The starting design is a 65-residue minibinder that rests its first and fourth helices against a 4Fe-4S Wbl-type domain-containing protein from Bifidobacterium.

Target sequence: MNGRDMMPACARIAAVDPAMADRMWNTTTDDDGRDLVDERMRGKGRVLCAACPMRLDCISRALVNGWKDKAVYGGLDYASRWTLARLIARDLHIADGGLHRIPRSRVRDWLAEHPDWGERMRRDGRDYWRRTKRRQRSRREYTHDDPLSLPTEPVPKGLVQGSLF

Starting binder: NMSKKEQAKKMLAFYMEMMGIDDDELLQKMYEIVEKIPSEDLDEMDEDEMDDLIAKILTQFIRNR

Predicted starting complex, target first:
């Protein structure tokens, strides 16, 4: 196995074409300076993350650190990461938002031990969205940390979010 | 006027290049998977469904090798 096979694609792309890396795993900027998500290129970035050998390490780092930005880590946007963090905390009997208090390896191992984590995450996200939209229409309430309530912080352009090398 | 099978193969080659993997034997094995998918199933896929298919094939051969 050569050294190029061990480097994540996001790092390779960011080194030679940082604008493309931003389109795949971050945001671009419209004429008014607002963040835009390039959904087509995000799809390509997601494919590369699905095949990445560092995927679980990348996800576990983002979850433990609680990053709330619009970037993609291990193929997951913030809404997905928020949902997955709650799922893992529930399974580990830890309070919401408590993943920062356990070793990252515990989160990575949980992901490796539950290969259906992606399907569980998607199911929980759909269930939460349905309940939250109905409740919000009734009471107009939001939680402080959910993706419907919080502005995401931008990530400086040109940085590779899927690579922490 | 490229067929969906040919598009899928070009996508696999593109992603292998983006990952820095130069392994023709592996790529040909992935082409064989694409050839076994009925053309009518591929023709009905939208871009997101095609991306999901390609991701599954890559994951099967790259992450699990």
């Amino acid at each position: 196995m050569n050294g190029r096979d061990m480097m994540p694609a996001c790092a390779r792309i960011a080194a030679v074409d940082p604008a493309m890396a931003d389109r795949m795993w971050n945001t671009t900027t419209d004429d008014d300076g607002r963040d835009l998500v390039d959904e087509r290129m995000r799809g390509k970035g997601r494919v590369l993350c699905a095949a990445c050998p560092m995927r679980l390490d990348c996800i576990s780092r983002a979850l433990v650190n609680g990053w709330k930005d619009k970037a993609v880590y291990g193929g997951l946007d913030y809404a997905s990461r928020w949902t997955l963090a709650r799922l893992i905390a529930r399974d580990l009997h830890i309070a919401d938002g408590g993943l920062h208090r356990i070793p990252r390896s515990r989160v990575r191992d949980w992901l490796a031990e539950h290969p259906d984590w992606g399907e569980r995450m998607r199911r929980d996200g759909r269930d939460y969205w349905r309940r939250t939209k109905r409740r919000q229409r009734s009471r107009r309430e939001y939680t402080h940390d959910d993706p419907l309530s919080l502005p995401t912080e931008p990530v400086p352009k040109g940085l590779v979010q899927g690579s922490l090398f | 006027n490229m067929s969906k099978k040919e598009q899928a193969k070009k996508m696999l080659a593109f992603y292998m290049e983006m990952m820095g993997i130069d392994d023709d034997e592996l790529l040909q094995k992935m082409y064989e998977i694409v050839e076994k998918i009925p053309s009518e199933d591929l023709d009905e896929m939208d871009e997101d469904e095609m991306d999901d298919l390609i991701a599954k094939i890559l994951t099967q051969f790259i992450r699990n090798r």

All structures and binding effects here come from computation, not from experiment. From binder helix 1, Y15 lies against target K44, V47 and L48, and M18 against target I13 and L48. From helix 4, D51 and A55 cover target V47, while T59 and R63 hydrogen-bond to the backbone of target A50. Every replacement is made in the binder, starting from the running best.

The first variant combines E47D and L58Q, and it is inferior by the score. It has no reliable placement on the target. The shorter aspartate may fall short of the salt bridge E47 makes with target R40, while glutamine puts a polar group beside the nonpolar target V47 and A51.

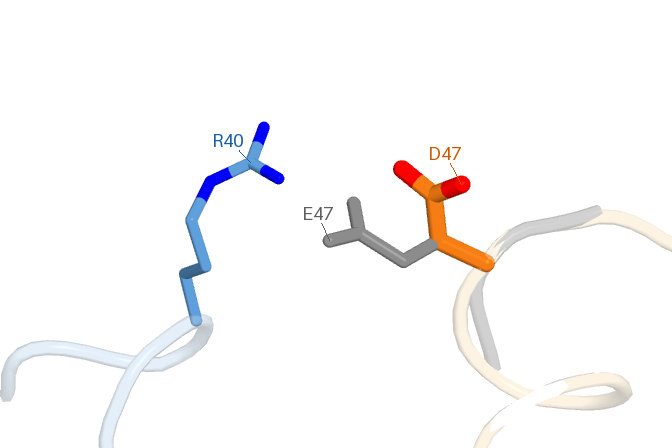
E47D near target R40, overlaid on the earlier pose, with the old side chain gray, the new one orange and target residues blue. The close-ups each come from a single predicted structure, whose polar contacts are dashed; the text follows the consensus of the predictions, so the two can differ.

With M18T, M19Y and T59I, predicted binding is reduced. These replacements shorten the side chain on target I13 and L48, enlarge its neighbor, and remove the hydroxyl that can bond to target A50. The docking is too uncertain to tell which matters.

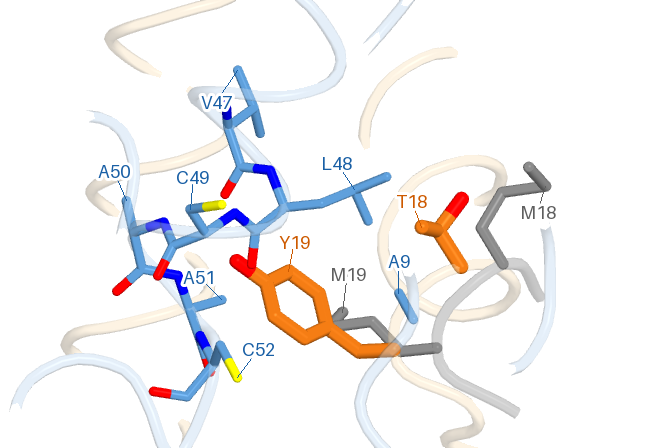
M19Y and M18T overlaid on the earlier pose, near target A9 and V47 through C52.

G20D with D52W is predicted to destabilize the complex. Loop residue G20 only grazes target R4, D5 and R12, and binder D52 has no consistent partner. No dependable pose emerges, though a stiffer loop or a charge near target D5 could be responsible.

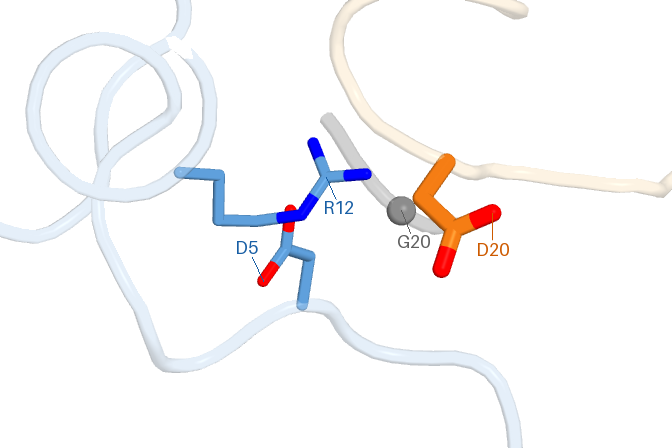
G20D beside target D5 and R12.

Pairing L58N with R63E reduces predicted binding, and leaves the binder's position uncertain. Glutamate would relieve the like-charge pairing with target R55, but may give up arginine's bond to target A50 and its packing on A51 and C52. Asparagine also makes position 58 polar.

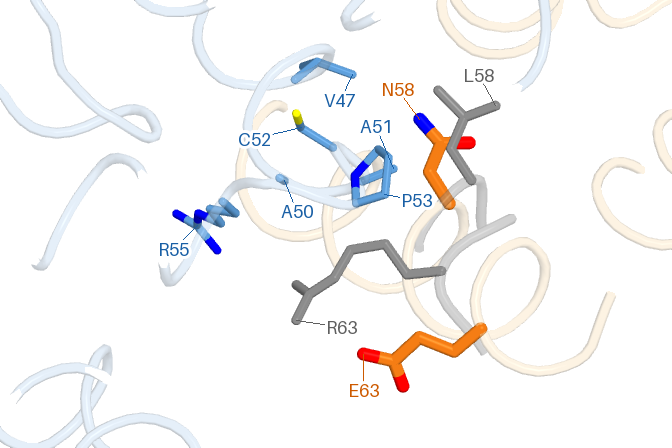
R63E and L58N with target V47, A50 through P53, and R55.

After I62M and R65D, predicted binding is essentially unchanged. Methionine brushes target A51 as isoleucine does, the binder's tail loses its faint touch on target M1 and D5, and binder L58 settles onto target A51. The running best stays.

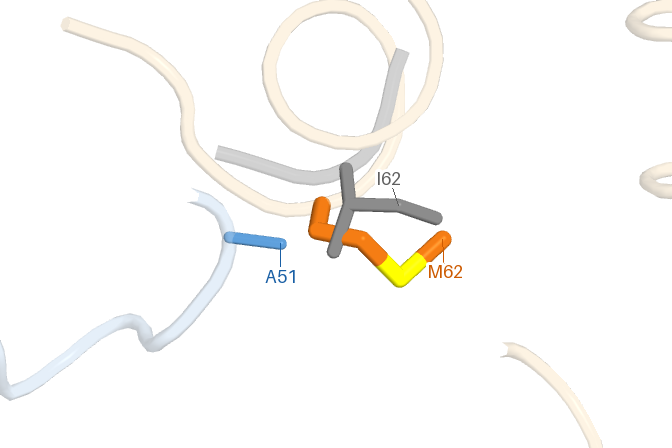
I62M next to target A51.

The variant carrying E17R and I21T is inferior by the score and cannot be placed with confidence. Binder E17 has a backbone hydrogen bond with target R12, and arginine there might repel that residue. Threonine trims a loop side chain that only skims target D5.

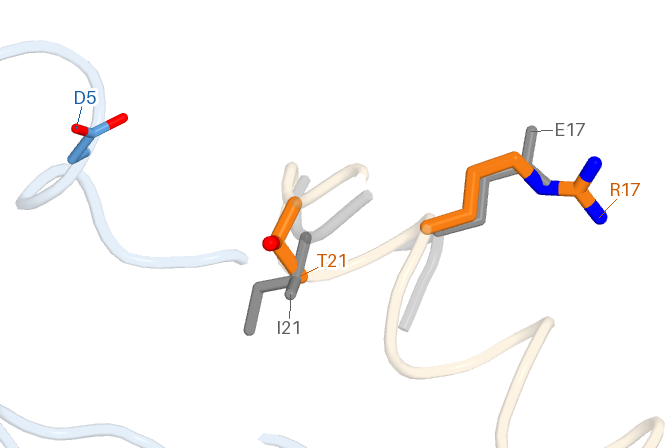
E17R and I21T, with target D5.

F14M plus D51N improves predicted binding and becomes the running best. Position 14 makes no regular target contact either way, and N51 sits on target V47 as D51 does. The contacts do not explain the gain, although a neutral amide may suit that nonpolar neighbor better than a charge.

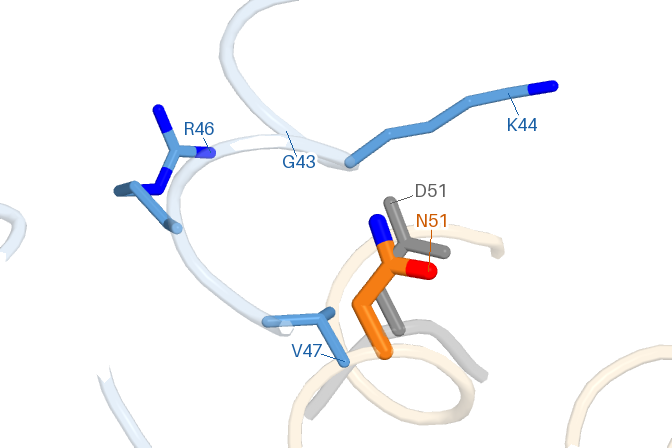
D51N among target G43, K44, R46 and V47.

Y15S and R63F together are predicted to destabilize the complex severely. No trustworthy pose remains. Serine is much too small to replace the ring spanning target K44, V47 and L48, and phenylalanine has no side-chain donor for the backbone of target A50.

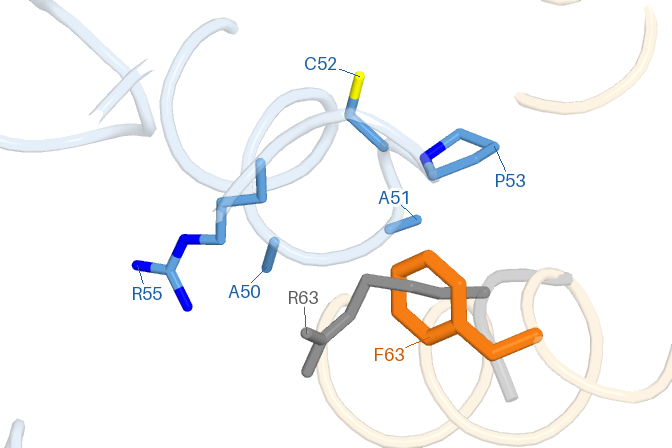
R63F overlaid on the earlier pose, near target A50 through P53 and R55.

Predicted binding is reduced by E47I with L58F, and the docking is unresolved. Isoleucine cannot form the salt bridge to target R40, and phenylalanine may fit poorly where leucine lightly meets target V47 and A51.

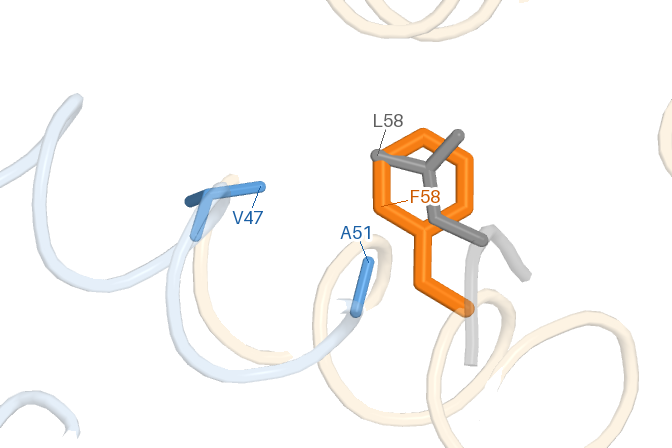
L58F beside target V47 and A51.

Y15D combined with M18I is far inferior by the score. The model finds no convincing arrangement. Aspartate puts a charge where the ring covers target V47 and L48, and branched isoleucine may not follow methionine across target I13, M24 and L48. Both variants lacking Y15 suggest that the ring is an anchor.

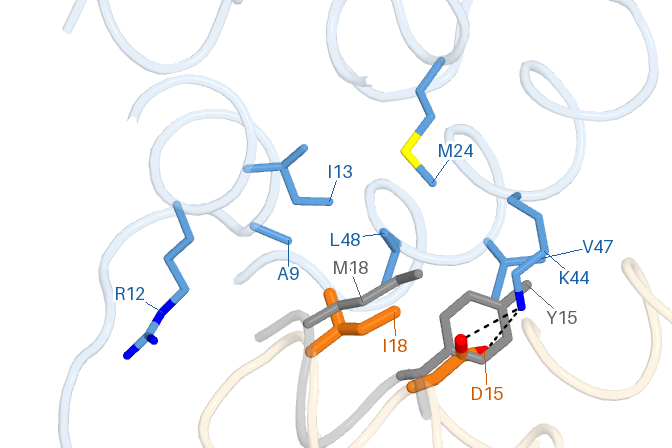
M18I and Y15D with target A9, R12, I13, M24, K44, V47 and L48.

With Q7E and M11D, predicted binding is greatly improved, and this pair is carried forward. Neither helix 1 position holds a target contact before or after, so the cause is unclear. Added negative charge may complement a target face bearing R40, K44 and R46.

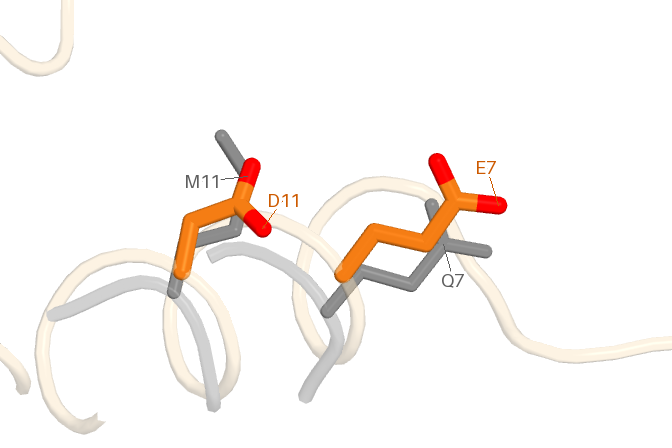
Q7E and M11D, with no target residue close enough to draw.

K10A, M18T and M19Y make a variant that is inferior by the score. Yet Y19 extends from target L48 to M6, A9, A51 and C52, and bonds to the backbones of L48 and C52. Binder D11 and D52 also gain salt bridges to target K44 and R46. T18 keeps its packing but loses the backbone bond to target R12, and position 10 stays out of contact. The contacts do not readily account for the decline.

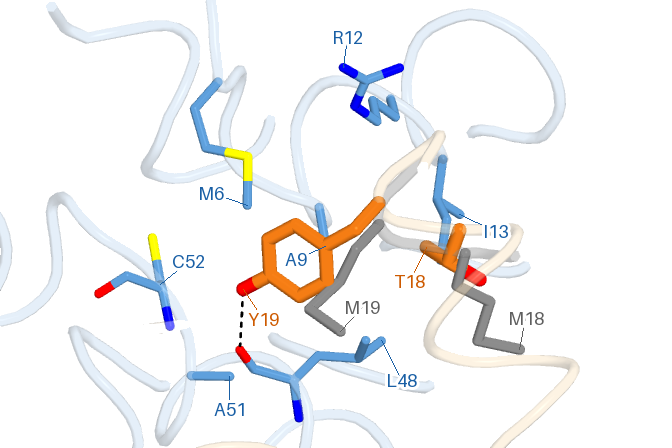
M19Y and M18T among target M6, A9, R12, I13, L48, A51 and C52.

The combination of E17R, M18Q and L58Y sharply reduces predicted binding. The pose shifts: Y58 lands on target L48 and A51, binder Q18 and M19 come off target L48, and R17 leaves target R12. Binder T59 and R63 both lose their bonds to target A50. The bulky tyrosine may displace the helices, and new contacts with target K44 and A9 evidently do not compensate.

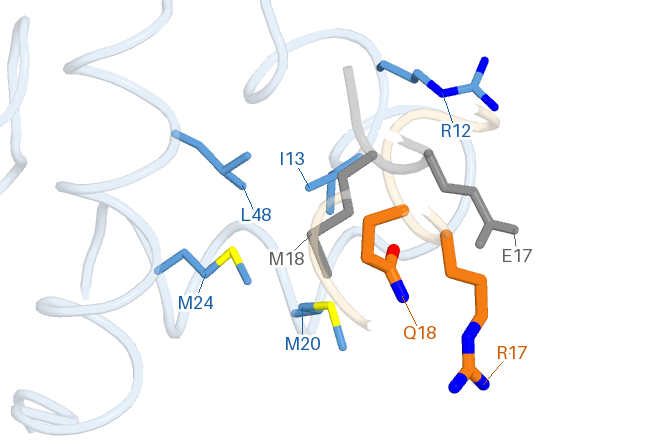
M18Q and E17R with target R12, I13, M20, M24 and L48.

M19Y with I54L is predicted to stabilize the complex, making it the running best. Where methionine leans only on target L48, tyrosine covers A9, L48 and A51 and hydrogen-bonds to the backbones of L48 and C52. Binder D11 pairs with target K44, binder M18 reaches target M24, and binder I21 reaches target M6. Position 54 still just grazes target V47, so tyrosine is the likelier contributor, though its earlier showings suggest that its benefit depends on the surrounding sequence.

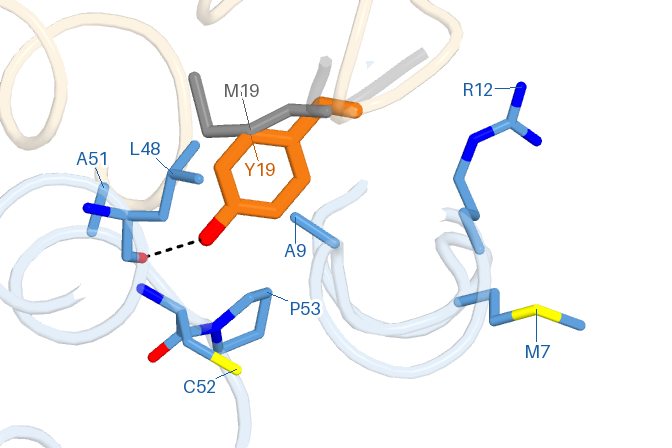
M19Y with target M7, A9, R12, L48, A51, C52 and P53.

Making Y15N and Y19M gives a variant far inferior by the score. N15 retains only target L48, losing K44 and V47, and M19 gives up target A9 and both backbone bonds. The salt bridge from binder D11 to target K44 disappears too. Removing both rings probably leaves this nonpolar patch poorly covered.

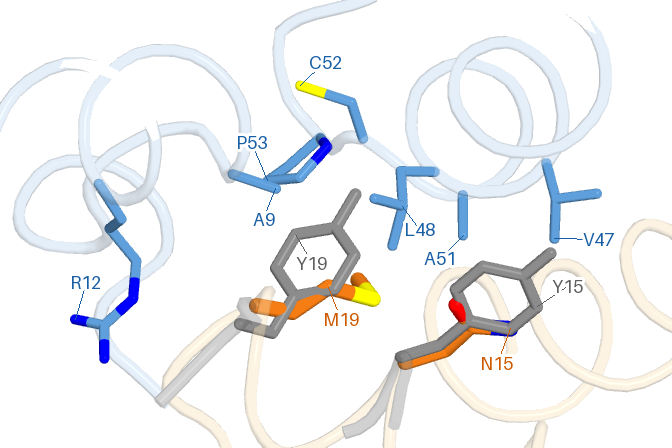
Y19M and Y15N near target A9, R12, V47, L48, A51, C52 and P53.

Predicted binding is improved by M18T, T59I and F61A, and all three are kept. T18 trades target M24 for A9 while holding I13, L48 and the backbone bond to R12. I59 exchanges a hydrogen bond for nonpolar packing on target A50 and A51, and position 61 remains out of contact. Binder R63 moves away from target A51 and the like-charged R55. T18, Y19 and I59 fared poorly together in the starting sequence, so the other accumulated replacements apparently matter.

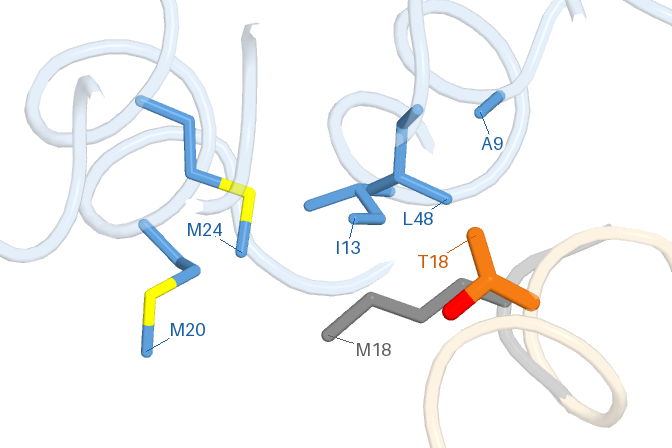
M18T among target A9, I13, M20, M24 and L48.

M16L and E25A leave predicted binding about where it is. Neither position engages the target with its old or new side chain, which fits the neutral result, and the pair is not retained.

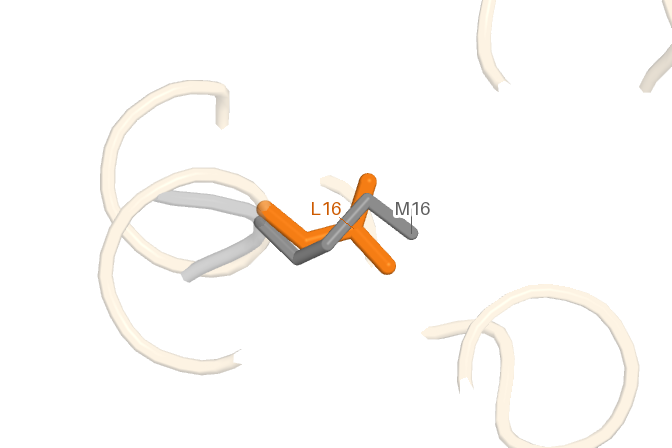
M16L, with no target residue within drawing range.

N51R with A55V is predicted to destabilize the complex strongly, and no credible pose survives. Binder N51 sits on target G43 and V47, and binder A55 on V47. Larger side chains may crowd this close approach, and arginine brings positive charge near target K44 and R46.

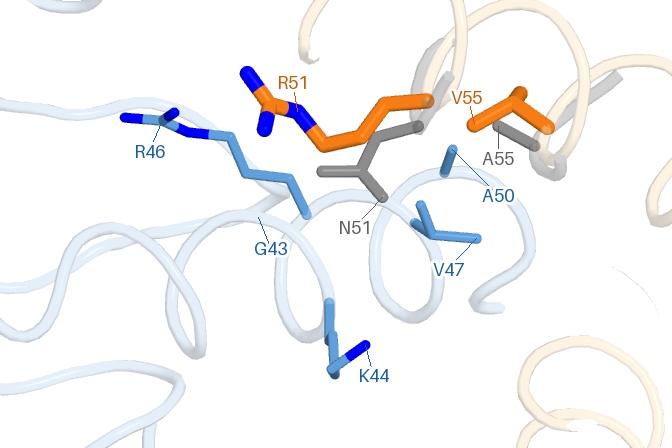
N51R and A55V with target G43, K44, R46, V47 and A50.

The overall best carries Q7E, M11D, F14M, M18T, M19Y, D51N, I54L, T59I and F61A. It is far superior to the start by the score, and its predicted interface is confident.

Final binder: NMSKKEEAKKDLAMYMETYGIDDDELLQKMYEIVEKIPSEDLDEMDEDEMNDLLAKILIQAIRNR

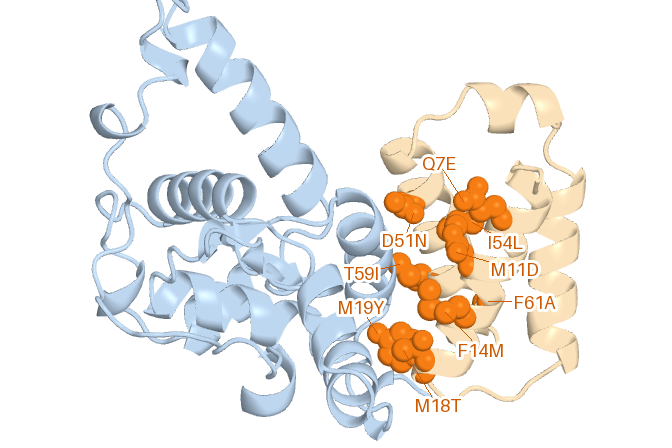
The whole final complex, with the target pale blue, the binder pale orange and side chains that differ from the start as orange spheres.

For this target, the predictions favor covering the nonpolar patch around V47, L48 and A51 with two tyrosines: binder Y15 across target K44, V47 and L48, and binder Y19 reaching the backbones of target L48 and C52. Beside them, a compact T18 can pack on target A9, I13 and L48 while keeping the backbone bond to R12. On helix 4 they favor small, neutral N51 and A55 over target V47, and aliphatic L58, I59 and I62 against target A50, A51 and M6. Acidic residues suit the rim, with binder D11 meeting target K44, and binder D48 and D52 meeting target R46.

The predictions argue against small polar residues at binder position 15, polar or aromatic ones at 58, added bulk at 51 and 55, and arginine at 17. Variants replacing binder E47 or R63 also score lower. Since replacements always came in groups, these preferences are inferences about individual positions, and each may depend on the rest of the sequence.